The target is a DUF2017 family protein from Tessaracoccus. Its binding site is mostly helical, with a nonpolar patch bordered by polar and charged residues.

Target sequence: MRPGDNEVVWEFDGSDGHASVMGALVVRHIEGLDDLLPEDYDDPMDQLAAEFADRPDELVEADPELARLFPPALEDEEQARQFRRDAITQQARDRIEAARMVLADVSMEDDAVVYVTMGRIDAWVKTMSAIRAQWNVDLTGSTDRLAEATRRDVANNPTAVAVCDWLGYLIEDALEARIMALRAGEL

Starting 68-residue minibinder: MKEKTREEIIEDAAKFLISLLERHGGFTEEDAEEMRKYAKEIAKTGLEDAEAIMALIDLLAEAMEKRR

Structure prediction before any mutation:
Amino acid sequence: MRPGDNEVVWEFDGSDGHASVMGALVVRHIEGLDDLLPEDYDDPMDQLAAEFADRPDELVEADPELARLFPPALEDEEQARQFRRDAITQQARDRIEAARMVLADVSMEDDAVVYVTMGRIDAWVKTMSAIRAQWNVDLTGSTDRLAEATRRDVANNPTAVAVCDWLGYLIEDALEARIMALRAGEL
Amino acid sequence: MKEKTREEIIEDAAKFLISLLERHGGFTEEDAEEMRKYAKEIAKTGLEDAEAIMALIDLLAEAMEKRR
């Protein structure tokens, strides 16, 4: 039997500043994604106009960290740009929603274990993976998702490497916990 | 159980970041003391907690670059 959405499947150690640092990284991530969304207006006609005038694809193309999260599509240039703009906006909203779940979880209890349910663990993995991917671009100067830190990158940017390694550990730990929970439910 | 102050929250974040960097080498006790000093100064600002913690991370990255 598959675990229910409210069943705890993973524990994140939020003690000794861990939750606060995770929360800060998540807030920064949300703020960066929020820049891709059209502004909110009270008048529905102004809101609609803002959404049609918005150019998140140009923001993504200008920022290698965002480009890593929103890879380009090909084919019909005119239709591809229209679909890409709509796709970027919707994907940013989806990532913000996932990130808000993570932020809510780390804000529940300060200096304590954070219990992550089956229904929320994918939001954690998605959010941590996105943050790590963006930080890896800064560290290596590459949007290639297969690029990894080298010995020189460690020497020049140890703070970024340390954060990326911590997120990498957490992602692997969460994925392992999810797999184990699914296997226990199947017999 | 007593609630944490803003200063305690930011200083605990700094302690965690220091522990991450000690694992990677090249991070001295002088660097750690400088980071703790920055945490105390940032805690006195009007920055939101998340913004303050990101400022610590940025300052730490700058300090490590200066050693190189």

The binder's first and third helices cover target V21, A24, L25, W135 and W166, while its loops reach target D111 and D165. All structures and effects on binding here are predicted by a model, not measured in a laboratory. Each round mutates the template, the best design so far.

## Round 1

What does L17G/A50V do? A much weaker binder is expected. Binder L17, in helix 1, lies against target V21, and A50, in helix 3, against target A24 and V27. The variant has no reliable pose. Glycine may leave a cavity and loosen the helix, or valine may crowd its neighbours.

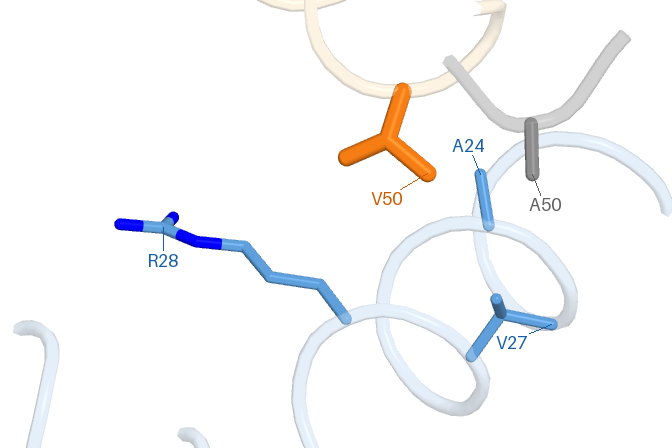
A50V beside target A24, V27 and R28, with the old side chain gray, the new one orange and target residues blue. Throughout, dashed lines are the polar contacts of just the one model drawn; the description keeps to bonds found in a majority of the models.

## Round 2

How does K4E/R68M fare? Predicted binding is about unchanged. Reversing the charge at loop position 4 removes a salt bridge to target D111. At the binder's tail, methionine settles against target A155 and N156, where arginine only grazes A155. These changes may be minor or may cancel.

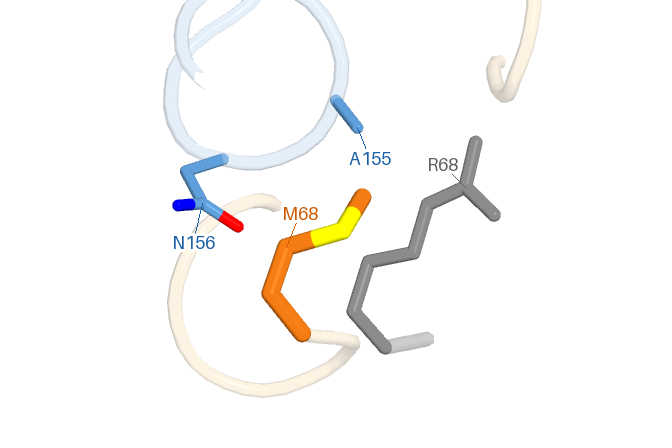
R68M beside target A155 and N156.

## Round 3

What about D12E/E65R? This is expected to be a stronger binder, and it becomes the template. Position 12, in helix 1, still just brushes target D16 and G17. In helix 3, R65 hydrogen-bonds to target N157, which glutamate hardly reaches. That bond may help, as may glutamate's greater helix preference at 12.

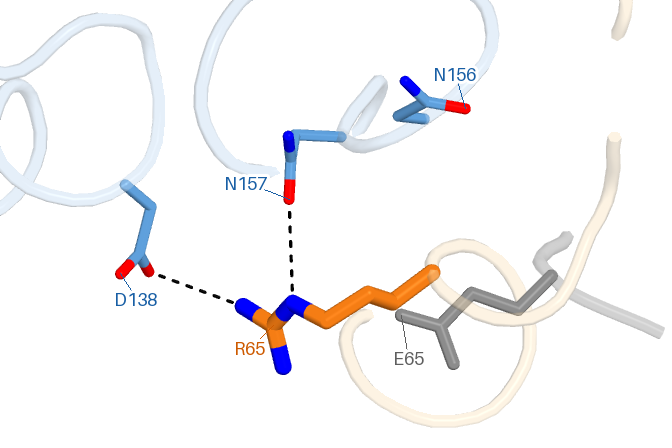
E65R with target D138, N156 and N157.

## Round 4

Do the conservative swaps I53L/R65K matter? Yes, the model expects a weaker binder. In helix 3, L53 keeps target S20 and A24 but loses V21, and K65 touches target N157 without hydrogen bonding. Side-chain shape may matter even when chemistry is similar.

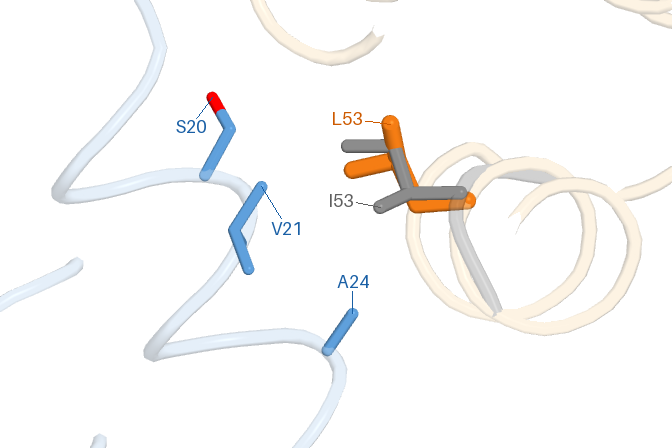
I53L facing target S20, V21 and A24.

## Round 5

Where does G26A/L60I lead? To a design expected to be a stronger binder, which replaces the template. The contacts do not explain it: loop position 26 stays off the target, position 60 in helix 3 still only skims target T159, and binder R65 loses its hydrogen bond. Perhaps the binder's own fold is steadier.

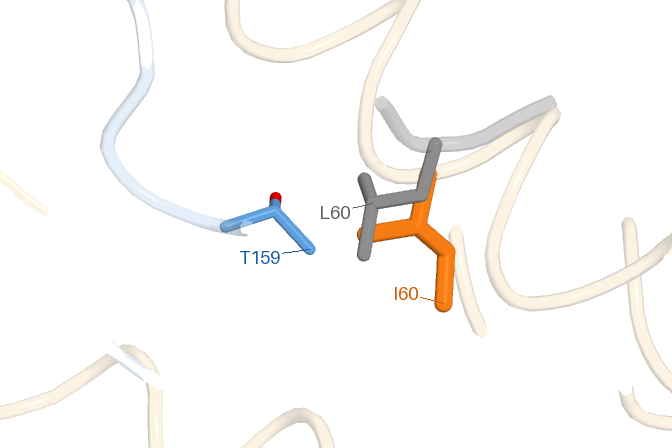
L60I near target T159.

## Round 6

What follows from E3D/L20Y? Predicted binding is much weaker. Loop residue D3 is no longer near the like charge of target E109. In helix 1, Y20 keeps target W166 and adds A162, and binder R65 regains its hydrogen bond, but L17 leaves target V21. The larger ring may disturb neighbouring packing.

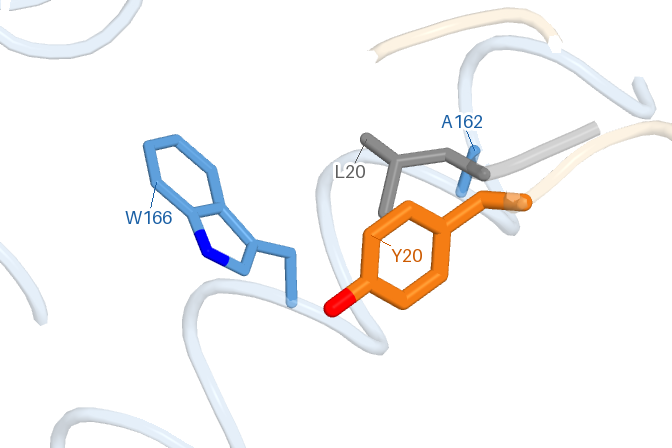
L20Y against target A162 and W166.

## Round 7

How does E12I/L17F compare? It is expected to be a weaker binder. I12 escapes the like charge of target D111 and rests on target D16. F17 trades target V21 for T159 and V163, while binder L21 loses target P158. The new contacts apparently do not replace the old fit.

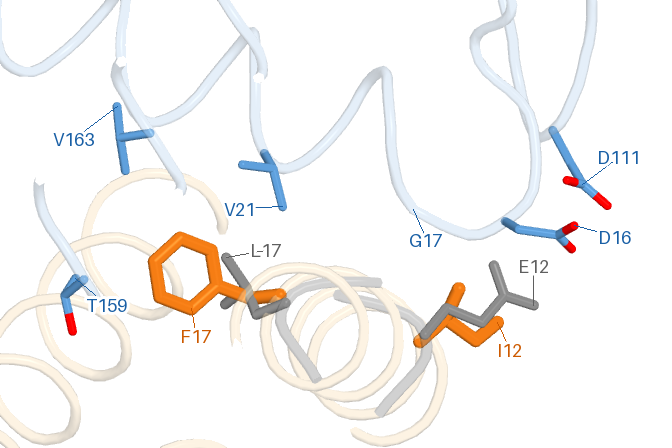
L17F and E12I among target D16, G17, V21, D111, T159 and V163.

## Round 8

And K4Y/E51L? Expect a much weaker binder. Y4 gives up the salt bridge to target D111, L51 in helix 3 comes just within reach of target E31, and the pose shifts. Since round 2 tolerates losing that bridge, the new hydrophobic side chains may instead favor a different placement.

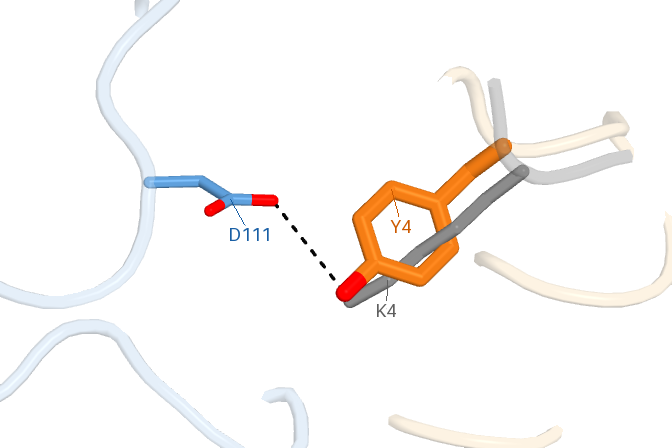
K4Y near target D111.

## Round 9

What happens with A13G/F16Y? The prediction is a far weaker binder, with no dependable pose. In the template's first helix, A13 grazes target G17 and V21, and F16 sits against target H18, V21 and W166. Glycine could destabilize the helix, or tyrosine's hydroxyl could fit poorly.

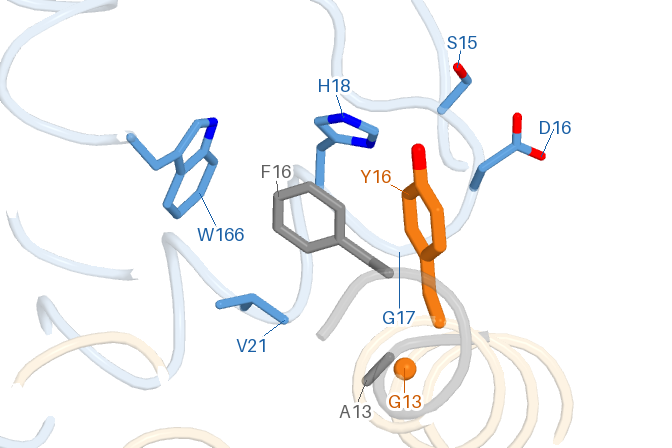
F16Y and A13G, laid onto the earlier pose, near target H18, V21 and W166.

## Round 10

Does F16W/R65N help? No, a much weaker binder is expected. W16 keeps phenylalanine's partners and N65 hydrogen-bonds to target N157, but binder L17 loses target V21 and H24 loses target V161. Tryptophan's bulk may push the surfaces apart, and a bond to N157 evidently guarantees little.

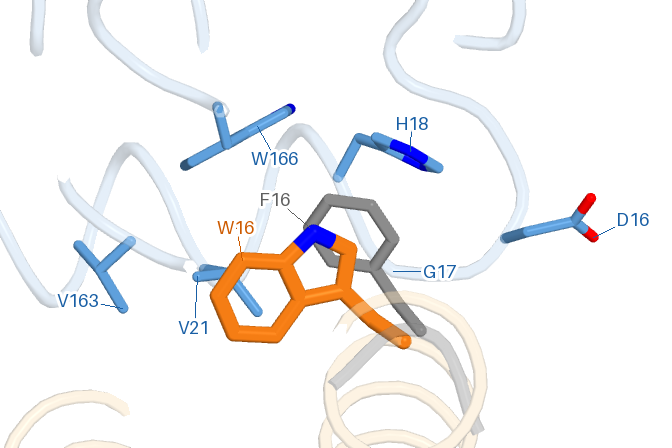
F16W among target H18, V21, V163 and W166.

## Round 11

What comes of K4I/E51Q? Binding is expected to stay about level. I4 loses the bridge to target D111, and Q51 lightly touches target E31. Again the bridge looks dispensable, so round 8 more likely reflects tyrosine at 4, leucine at 51, or both.

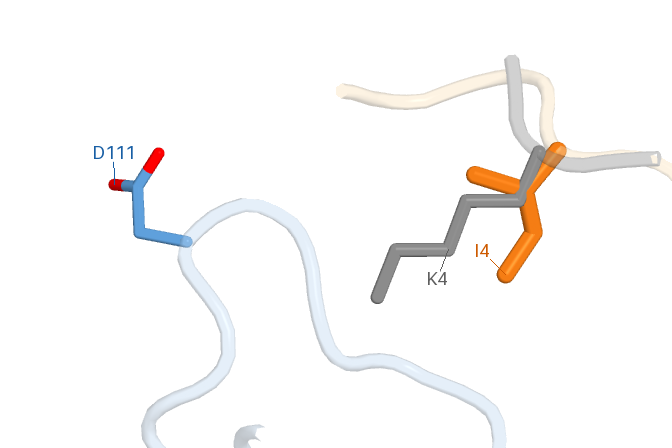
K4I near target D111.

## Round 12

How is L20E/I57V received? As a much weaker predicted binder. E20 loses target W166 and only brushes A162, while binder L17 comes off target V21. V57, in helix 3, still meets target W135. Putting a charge where leucine covers an aromatic ring is the likelier cause, though it is not tested alone.

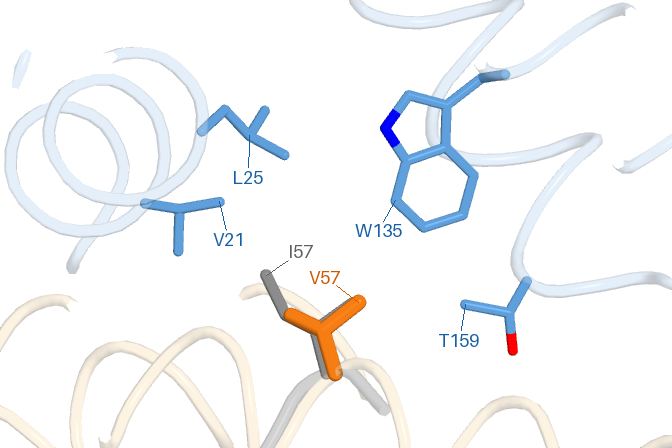
I57V among target V21, L25, W135 and T159.

## Round 13

What is the effect of E12N/I57P? The design is expected to bind more weakly. N12 removes a like charge near target D111, and P57 keeps target W135 and adds T159, but binder A61 loses T159. Proline cannot donate a backbone hydrogen bond and may distort helix 3.

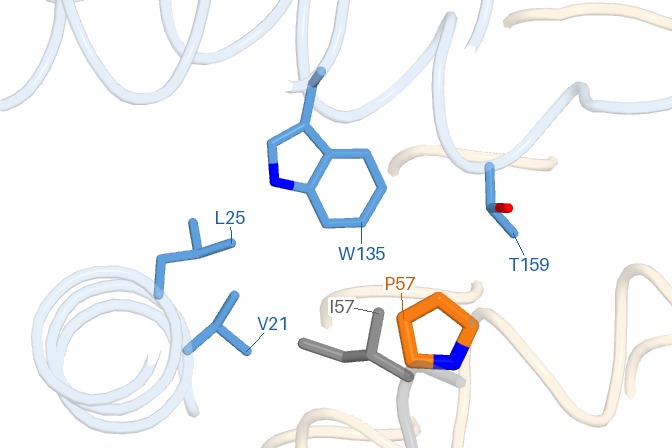
I57P among target V21, L25, W135 and T159.

## Round 14

Where does A13S/H24G leave us? With a much weaker expected binder and an uncertain pose. The template's loop residue H24 lies against target V161 and A162 and hydrogen-bonds to D165, which a glycine has no side chain to do. Serine at 13 may also weaken helix 1.

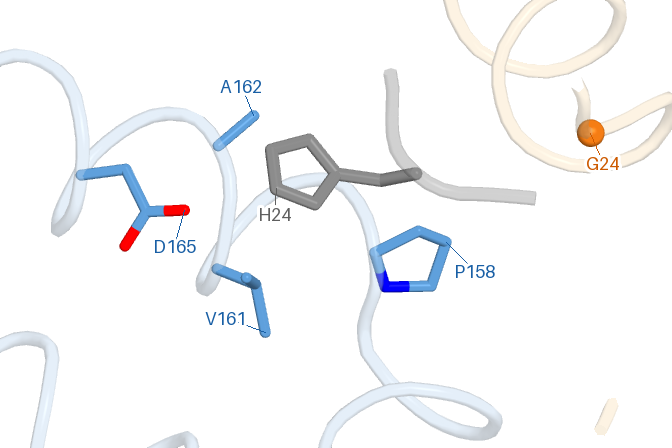
H24G, laid onto the earlier pose, near target P158, V161, A162 and D165.

## Round 15

What does E12D/M54F bring? Far weaker binding is predicted. D12 remains near target D111. F54, in helix 3, keeps target A24, L25 and R28 and reaches W135, but binder I57 loses W135, L17 loses target V21, and D58 loses its salt bridge to target R28. The rigid ring may displace neighbours that flexible methionine accommodates.

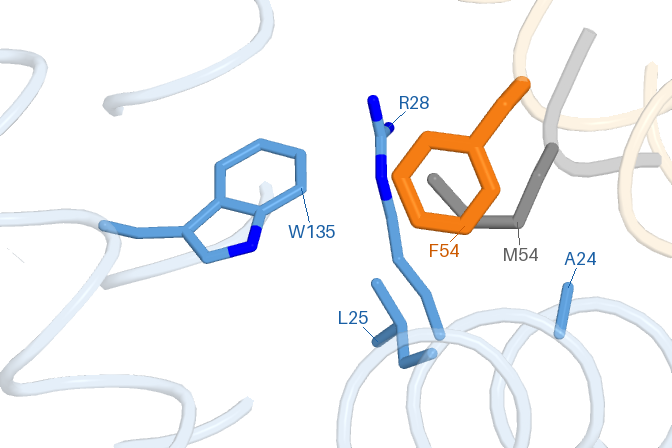
M54F against target A24, L25, R28 and W135.

## Round 16

How about E12D/H24R? It is expected to bind about as well as the template, which stays. D12 is still close to target D111. R24 preserves the packing on target V161 and A162 and turns the hydrogen bond to D165 into a salt bridge. E12D appears tolerated here, pointing toward M54F as the trouble in round 15.

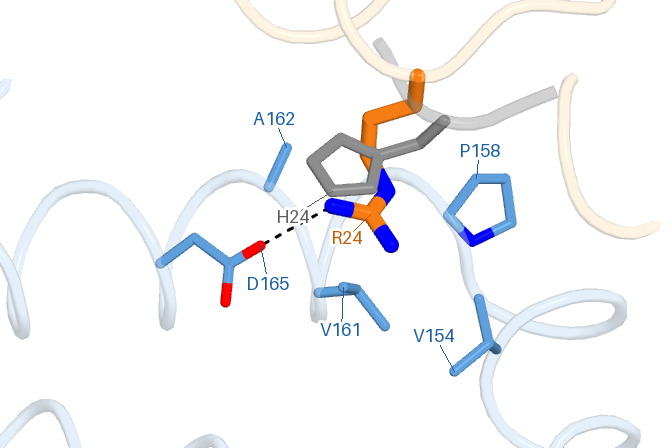
H24R with target V161, A162 and D165.

## What the target wants

The best design comes from round 5 and carries D12E/G26A/L60I/E65R. It has a confidently modelled interface and is expected to be a much stronger binder than the start.

Final sequence: MKEKTREEIIEEAAKFLISLLERHGAFTEEDAEEMRKYAKEIAKTGLEDAEAIMALIDLIAEAMRKRR

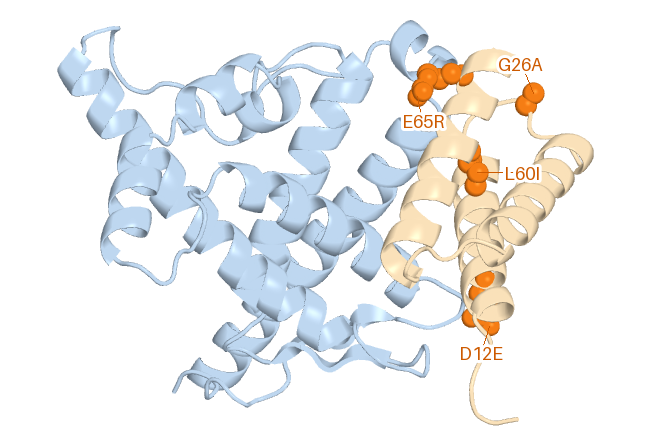
The final complex, with the target pale blue, the binder pale orange and the side chains changed from the start as orange spheres.

So what do the predictions favor? Because the mutations come in pairs, each preference is an inference. The interface rests on closely fitted nonpolar side chains. In helix 1, keep F16 on target H18, V21 and W166, L17 on V21, L20 on W166, and L21 on P158 and T159. In helix 3, keep a small A50 against target A24 and V27, branched I53 and I57 against V21 and W135 respectively, and flexible M54 across A24, L25 and R28.

At the rim, the predictions favor histidine or arginine at binder position 24 to meet target D165, and the best design pairs D58 with target R28. Binder position 4 can do without its salt bridge. The improvements arise outside the central patch, from mutations with little direct contact.

Avoid larger aromatics at binder positions 16, 17, 20 and 54, a charge at 20, and glycine or proline in the contacting helices. Watch binder L17 on target V21, a contact missing from many of the designs predicted to bind more weakly.